The target is a DUF1508 domain-containing protein from Pseudomonadota, and the sequence here may be just one domain of it. The site, made mostly of β-strands with a few loop residues, offers an 85-residue minibinder several aromatic side chains among polar ones.

Target sequence: MADAAEWVQRNEYYWTGPSGWTICRVFVDGMWQYELWFSRGEGGTIYGMRASLAAAQELFNQKLR

Starting binder sequence: NKIVKIFEKYIKDVEKVKTSGDKIGARGMLSHAIDLFKKFVKENGAKFNAEKLIDRLRKYSDQGKPEKAKEVLKEMLEKIKENLN

The two are predicted to dock like this:
Amino acid sequence: MADAAEWVQRNEYYWTGPSGWTICRVFVDGMWQYELWFSRGEGGTIYGMRASLAAAQELFNQKLR
Amino acid sequence: NKIVKIFEKYIKDVEKVKTSGDKIGARGMLSHAIDLFKKFVKENGAKFNAEKLIDRLRKYSDQGKPEKAKEVLKEMLEKIKENLN
Repeated sequence: MADAAEWVQRNEYYWTGPSGWTICRVFVDGMWQYELWFSRGEGGTIYGMRASLAAAQELFNQKLR
Repeated sequence: NKIVKIFEKYIKDVEKVKTSGDKIGARGMLSHAIDLFKKFVKENGAKFNAEKLIDRLRKYSDQGKPEKAKEVLKEMLEKIKENLN
């Protein structure tokens, strides 16, 4: 497993990683989930949701390789 | 009341949205506001059509339009306060 990218919490709602990558908390079906985004400019692609921040960060690591 | 305080907090937080990252992050607070509003309407009897407000908030959240989302949050809060009395 590669080392995790540096994720910086910007506020209580989201974290930023490498350029263009964001994890945000969303409330879905009575649960907080962590949504992995890639965006350049206006718009973005959702790469998935996970039940924890660590799991969303791991999803990012999997997308790197 | 807890729901009133949460909506007041989210209205303030939406005012702080400046960057594209902030807009992505706002999806979380707005998704929670929708859930709370749905629960409130269910628990207090729907004397008004809540679905229009929910649809508008979801639309503006998806479009990254924080000023419009704030307007909807204020309308939702108004309905909540009217139905607490």

All structures and outcomes here are computed predictions rather than measurements, and real binding may differ.

The starting binder lays its second helix against target residues including Cys24, Phe27, Trp32, Glu35 and Trp37, while its first helix meets target Glu12 and Tyr13. Every mutation is in the binder. Each candidate is built from and compared with the reference, meaning the best design so far.

## Candidate 1

Q: Say whether Ser20→Ile raises predicted binding.

A: It doesn't; predicted binding is flat. Ser20, in helix 2, only grazes target Gly41. The larger isoleucine does little more, brushing target Ser39 and Gly41. The starting design remains the reference.

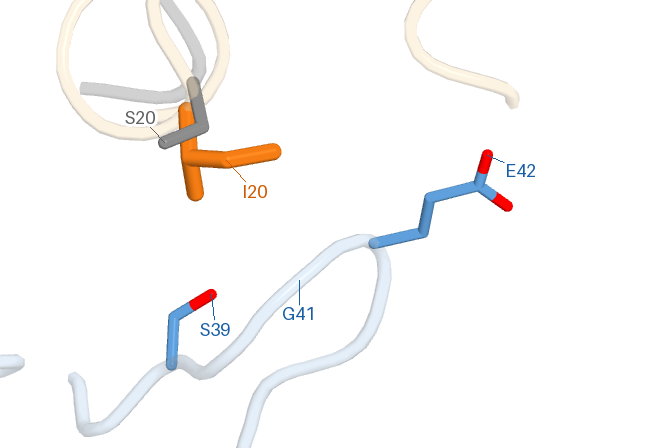
Ser20→Ile, with the old side chain in gray, the new one in orange, and target Ser39, Gly41 and Glu42 in blue. Each close-up shows one of several predicted models, with close polar atoms joined by dashes; some don't hold up in repeat predictions, and the text doesn't count them.

## Candidate 2

Q: Can I order Gly64→Leu without expecting to lose binding?

A: Yes, binding is predicted to improve. Gly64 sits in a binder loop and makes no lasting contact with the target. Leucine reaches target Trp37 and Gly43, probably helping by covering part of the nonpolar indole ring. This candidate becomes the reference.

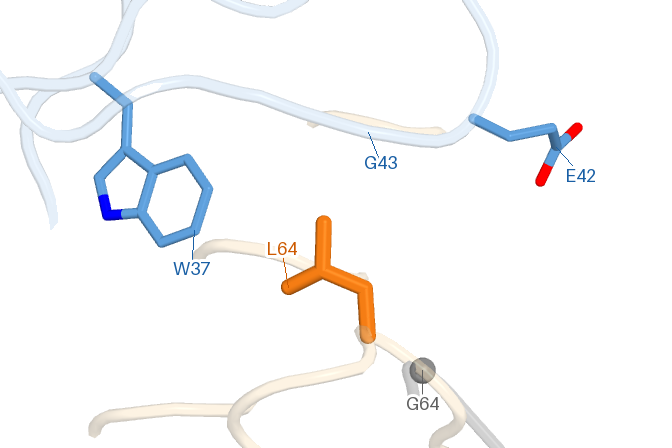
Gly64→Leu with target Trp37, Glu42 and Gly43.

## Candidate 3

Q: Rate Asp35→Asn: helps, hurts, or neutral?

A: Neutral, in the prediction. Both side chains rest against target Phe27 from helix 2. Asparagine has roughly the shape of aspartate without its charge, so charge appears to matter little here. The reference keeps Asp35.

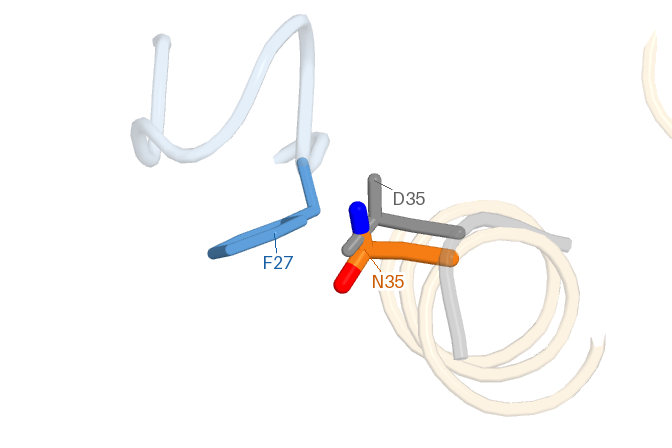
Asp35→Asn with target Phe27.

## Candidate 4

Q: Would the Asp35→Gly variant be expected to bind better or worse than the reference?

A: Worse, as modelled. Glycine gives up most of the contact with target Phe27, which may explain the drop. Helix 1 contacts also change, with binder Tyr10 replacing Lys9 and Asp13 in hydrogen bonding to target Tyr13. The reference stands.

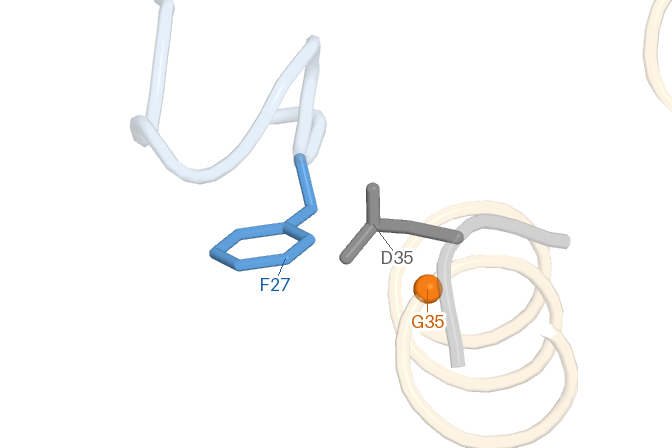
Asp35→Gly with target Phe27.

## Candidate 5

Q: Say whether Ile24→Ala raises predicted binding.

A: It doesn't; it lowers predicted binding sharply. From helix 2, Ile24 nestles against target Thr22, Cys24 and Trp37. The alanine variant cannot be placed reliably on the target, so its contacts are unknown, but a lone methyl group probably leaves this largely nonpolar patch underfilled. Ile24 stays.

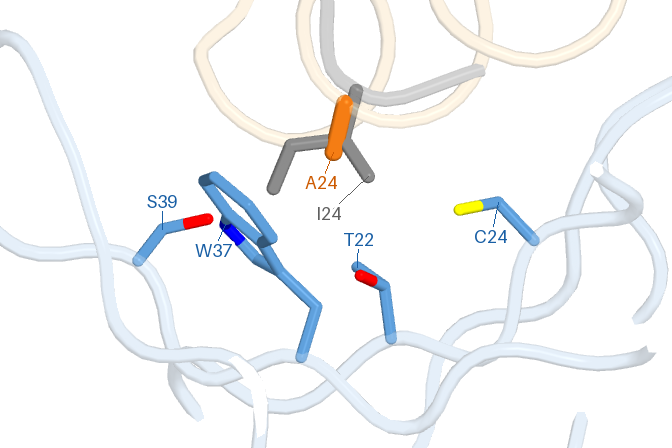
Ile24→Ala with target Thr22, Cys24, Trp37 and Ser39.

## Candidate 6

Q: Can I order Leu64→Ala without expecting to lose binding?

A: No, predicted binding drops. Leucine's packing against target Trp37 and Gly43 disappears, and alanine finds no consistent partner. With both glycine and alanine ranking below leucine, this loop position seems to need a longer reach. Leu64 stays.

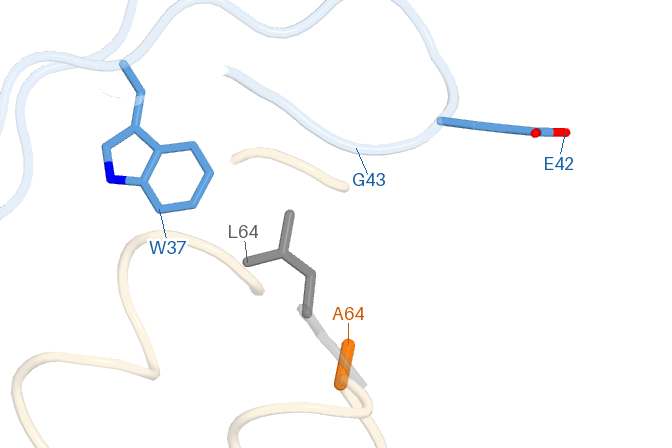
Leu64→Ala with target Trp37, Glu42 and Gly43.

## Candidate 7

Q: Rate Thr19→Asp together with His32→Asn: helps, hurts, or neutral?

A: The pair is predicted to be neutral. Binder loop residue 19 loses its faint contact with target Tyr14. In helix 2, His32 lies against target Phe27 and Trp32, whereas asparagine only skims target Tyr13. New contacts, from binder Ser20 to target Ser39 and binder Ser31 to target Val26, may offset the losses, but the two mutations cannot be judged separately. Neither is kept.

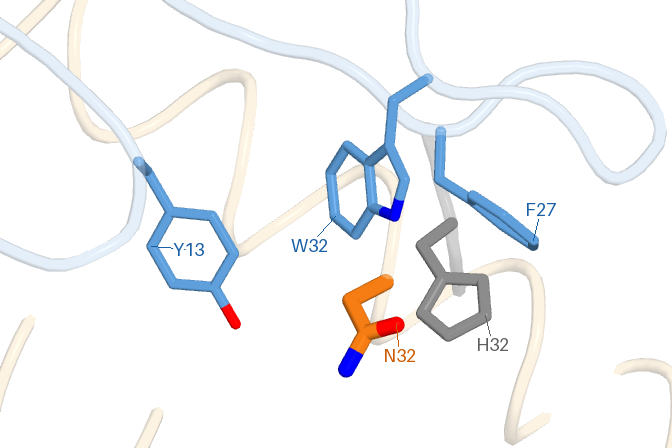
His32→Asn with target Tyr13, Phe27 and Trp32.

## Candidate 8

Q: Would the His32→Tyr variant be expected to bind better or worse than the reference?

A: Neither; computed binding is about the same. Tyrosine meets target Phe27 and Trp32 as histidine does, one aromatic ring standing in for another. Elsewhere, binder Ser31 gains contact with target Val26, and binder Lys9 loses its links to target Glu12 and Tyr13. The reference is unchanged.

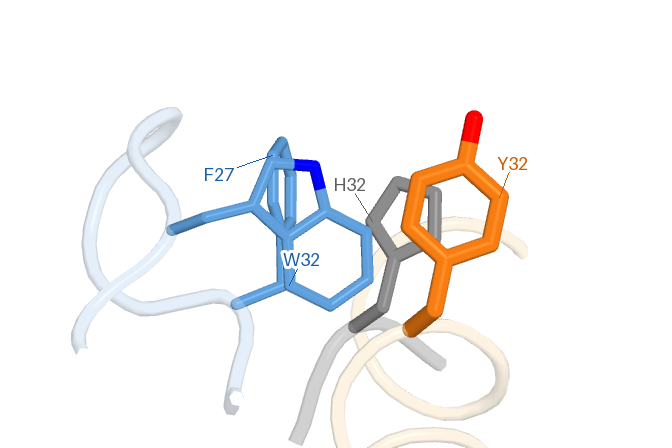
His32→Tyr with target Phe27 and Trp32.

## Candidate 9

Q: Say whether Ile24→Trp combined with Ser31→Phe raises predicted binding.

A: It doesn't; predicted binding falls steeply. In the reference, Ile24 fits against target Thr22, Cys24 and Trp37, while Ser31 touches target Phe27 and hydrogen bonds to its backbone. The variant has no dependable bound arrangement. Two bulky rings on helix 2 may crowd the interface, and phenylalanine lacks serine's hydroxyl, but the blame cannot be assigned to either mutation. Both are dropped.

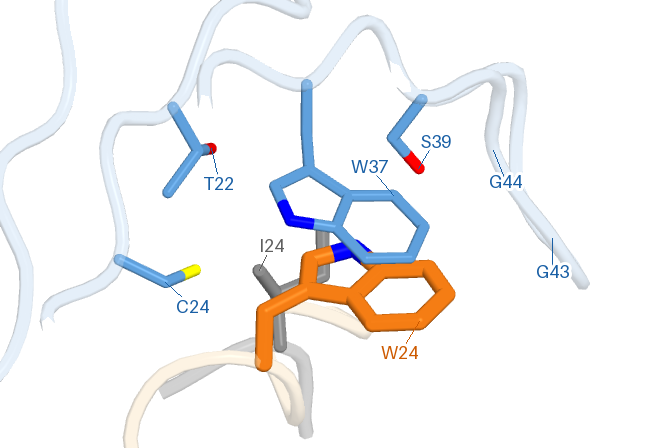
Ile24→Trp with target Thr22, Cys24, Trp37, Ser39, Gly43 and Gly44.

## Candidate 10

Q: Can I order Gly21→Gln without expecting to lose binding?

A: Yes, binding is expected to improve. Gly21, early in helix 2, has only a glancing contact with target Tyr14. Glutamine extends to target Thr16 and Gly20 and hydrogen bonds to target Thr22 and the backbone of target Trp21. Its long, amide-tipped side chain seems well suited to these polar partners. The new reference carries Gln21 and Leu64.

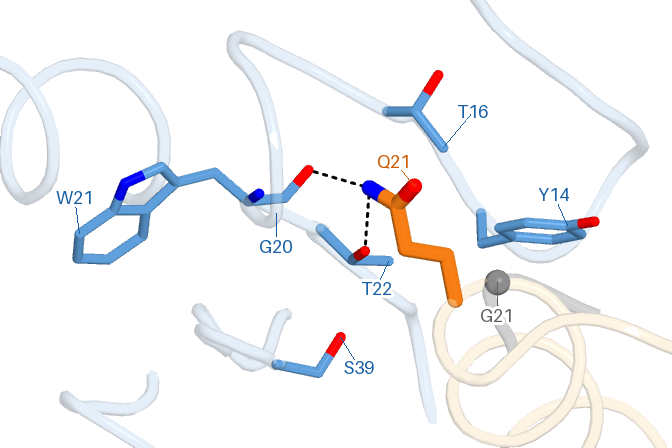
Gly21→Gln with target Tyr14, Thr16, Gly20, Trp21, Thr22 and Ser39.

## Candidate 11

Q: Rate Ser20→Ile on this reference: helps, hurts, or neutral?

A: It helps predicted binding. Here Ser20 hydrogen bonds to target Ser39 and the backbone of target Gly41, and isoleucine trades those bonds for packing against target Ser39, Glu42 and Gly43. The same mutation is neutral in candidate 1, so Gln21, Leu64 or both may help it settle against the target. Ile20 joins the reference.

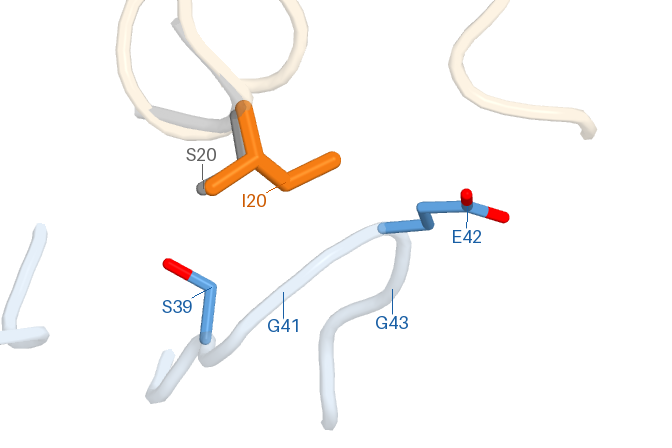
Ser20→Ile with target Ser39, Gly41, Glu42 and Gly43.

## Candidate 12

Q: Would a variant with His32→Tyr and Asp35→Gly be expected to bind better or worse than the reference?

A: Better, by prediction. In this reference, His32 hydrogen bonds to target Tyr13 and leans on target Trp32. Tyrosine loses that bond but contacts both target Phe27 and Trp32, while Gly35 largely releases target Phe27. The tyrosine may cover the ring that aspartate leaves behind. Separately, on an earlier reference, Tyr32 is neutral and Gly35 harmful, so neither earns the credit alone. Both are carried forward.

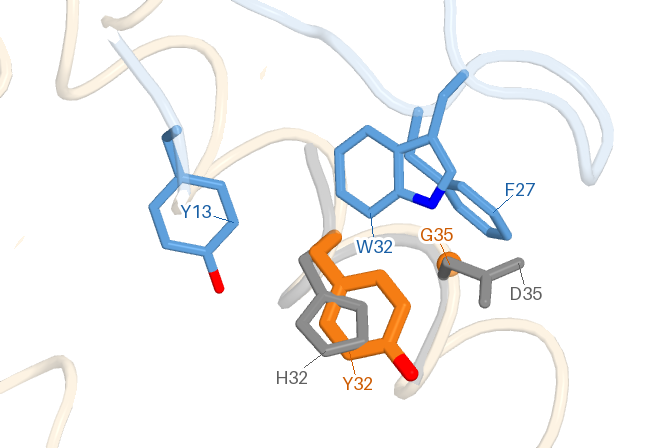
His32→Tyr and Asp35→Gly with target Tyr13, Phe27 and Trp32.

## Candidate 13

Q: Say whether Ile20→Gln raises predicted binding.

A: It doesn't; it lowers predicted binding. Glutamine keeps contact with target Glu42 and Gly43, exchanges target Ser39 for Gly41, and adds a hydrogen bond to the backbone of target Gly43. These contacts do not readily explain the decline, though a flexible polar side chain may cost more to hold in place. Ile20 stays.

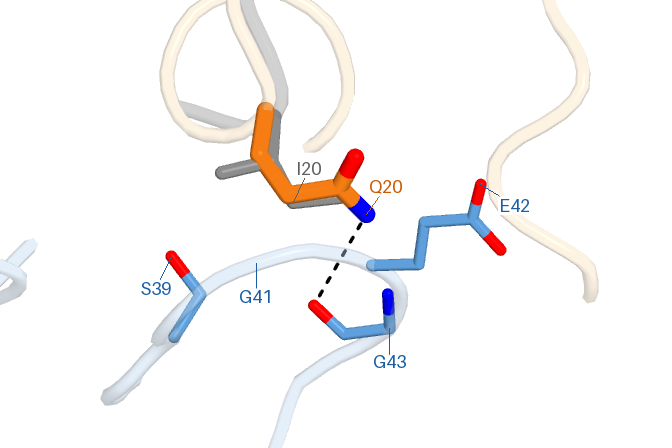
Ile20→Gln with target Ser39, Gly41, Glu42 and Gly43.

## Candidate 14

Q: Can I order Arg27→Ile without expecting to lose binding?

A: No, a large loss is predicted. Arg27, in helix 2, forms a salt bridge with target Glu35 and lies against target Trp37. Isoleucine still touches the ring but cannot pair with the carboxylate, a likely cause of the loss. Binder Leu64 also loses its hold on target Trp37. Arg27 stays.

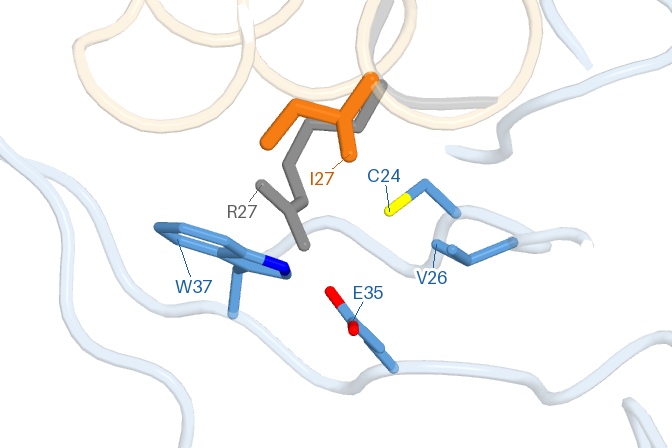
Arg27→Ile with target Cys24, Val26, Glu35 and Trp37.

## Candidate 15

Q: Rate Arg27→Lys together with Tyr32→Phe: helps, hurts, or neutral?

A: The pair hurts modelled binding badly. Lysine contacts target Val26 and Trp37 but misses the salt bridge to target Glu35, and binder Leu64 again parts from target Trp37. Phenylalanine lacks tyrosine's hydroxyl yet retains its contacts with target Phe27 and Trp32. The missing bridge is a plausible contributor, although this candidate alone cannot separate the mutations. Neither is kept.

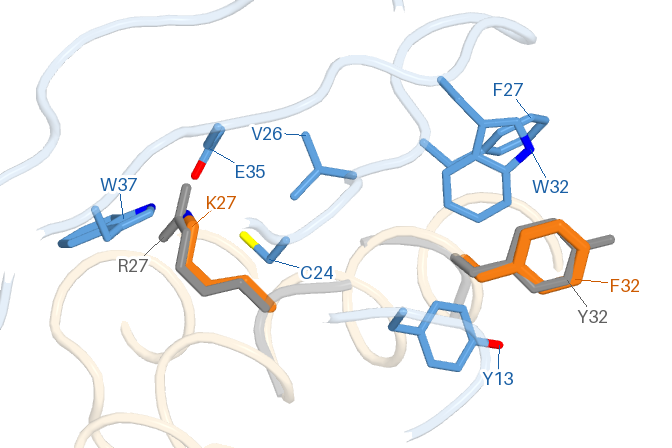
Arg27→Lys and Tyr32→Phe with target Val26, Phe27, Trp32, Glu35 and Trp37.

## Candidate 16

Q: Would the Gly25→Ala variant be expected to bind better or worse than the reference?

A: Far worse, as computed. Gly25, in helix 2, lightly touches target Tyr13, Tyr14 and Cys24. Alanine presses on target Tyr14, while binder Gln21 loses its contact with target Thr16 and its hydrogen bonds to target Trp21 and Thr22. The added methyl group probably wedges the helix away from the target. Gly25 stays.

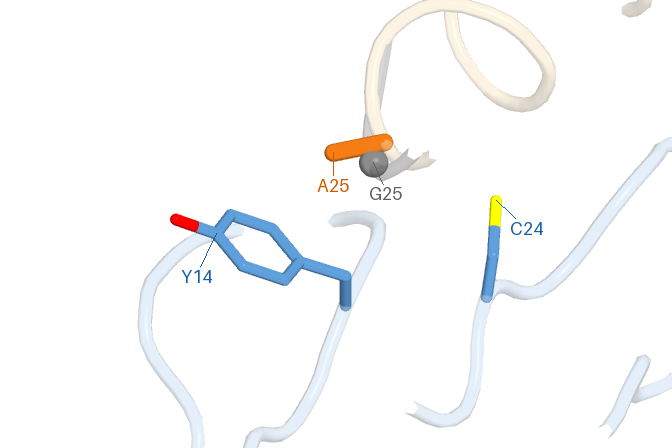
Gly25→Ala with target Tyr14 and Cys24.

## Candidate 17

Q: Say whether Arg27→Lys alone raises predicted binding.

A: It doesn't; predicted binding declines. Lysine again meets target Val26 and Trp37 without bridging to target Glu35, suggesting that positive charge is insufficient without arginine's reach and broad guanidinium group. The loss is smaller than in candidate 15, so Phe32 seems to add a cost there, at least alongside Lys27. The reference keeps Arg27.

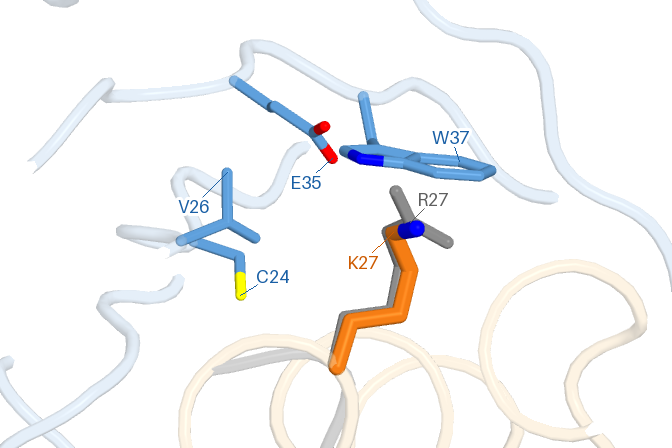
Arg27→Lys with target Cys24, Val26, Glu35 and Trp37.

## The best design

Candidate 12 ranks best overall and is predicted to bind far better than the starting design, with a confidently modelled interface. It carries Ser20→Ile, Gly21→Gln, His32→Tyr, Asp35→Gly and Gly64→Leu.

Final binder sequence: NKIVKIFEKYIKDVEKVKTIQDKIGARGMLSYAIGLFKKFVKENGAKFNAEKLIDRLRKYSDQLKPEKAKEVLKEMLEKIKENLN

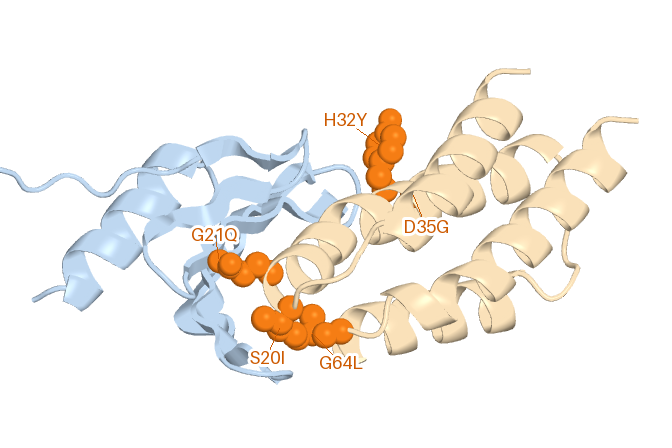
The whole final complex, with the target in pale blue, the binder in pale orange, and side chains that differ from the start as orange spheres.

## What this target wants

The predictions favor a helix seated closely against the target's strands, with three binder positions at its center. Position 24 suits a medium-sized hydrophobic side chain, isoleucine, against target Thr22 and Trp37. Position 25 suits glycine, which leaves room for target Tyr14. Position 27 suits arginine, which engages both target Glu35 and Trp37.

Around that center, they favor nonpolar Ile20 against target Ser39, Glu42 and Gly43, polar Gln21 hydrogen bonding to target Trp21 and Thr22, and Leu64 reaching from its loop to target Trp37. Binder Tyr32, against target Phe27 and Trp32, is favored in combination with Gly35, an advantage seen with Ile20 and Gln21 already present.

In the binder, the predictions argue against alanine at 24, 25 or 64, large aromatics at 24 and 31 together, glutamine in place of Ile20, and glycine at 35 without its accompanying mutations. They also disfavor replacements for Arg27 that give up the salt bridge, even when the positive charge is kept.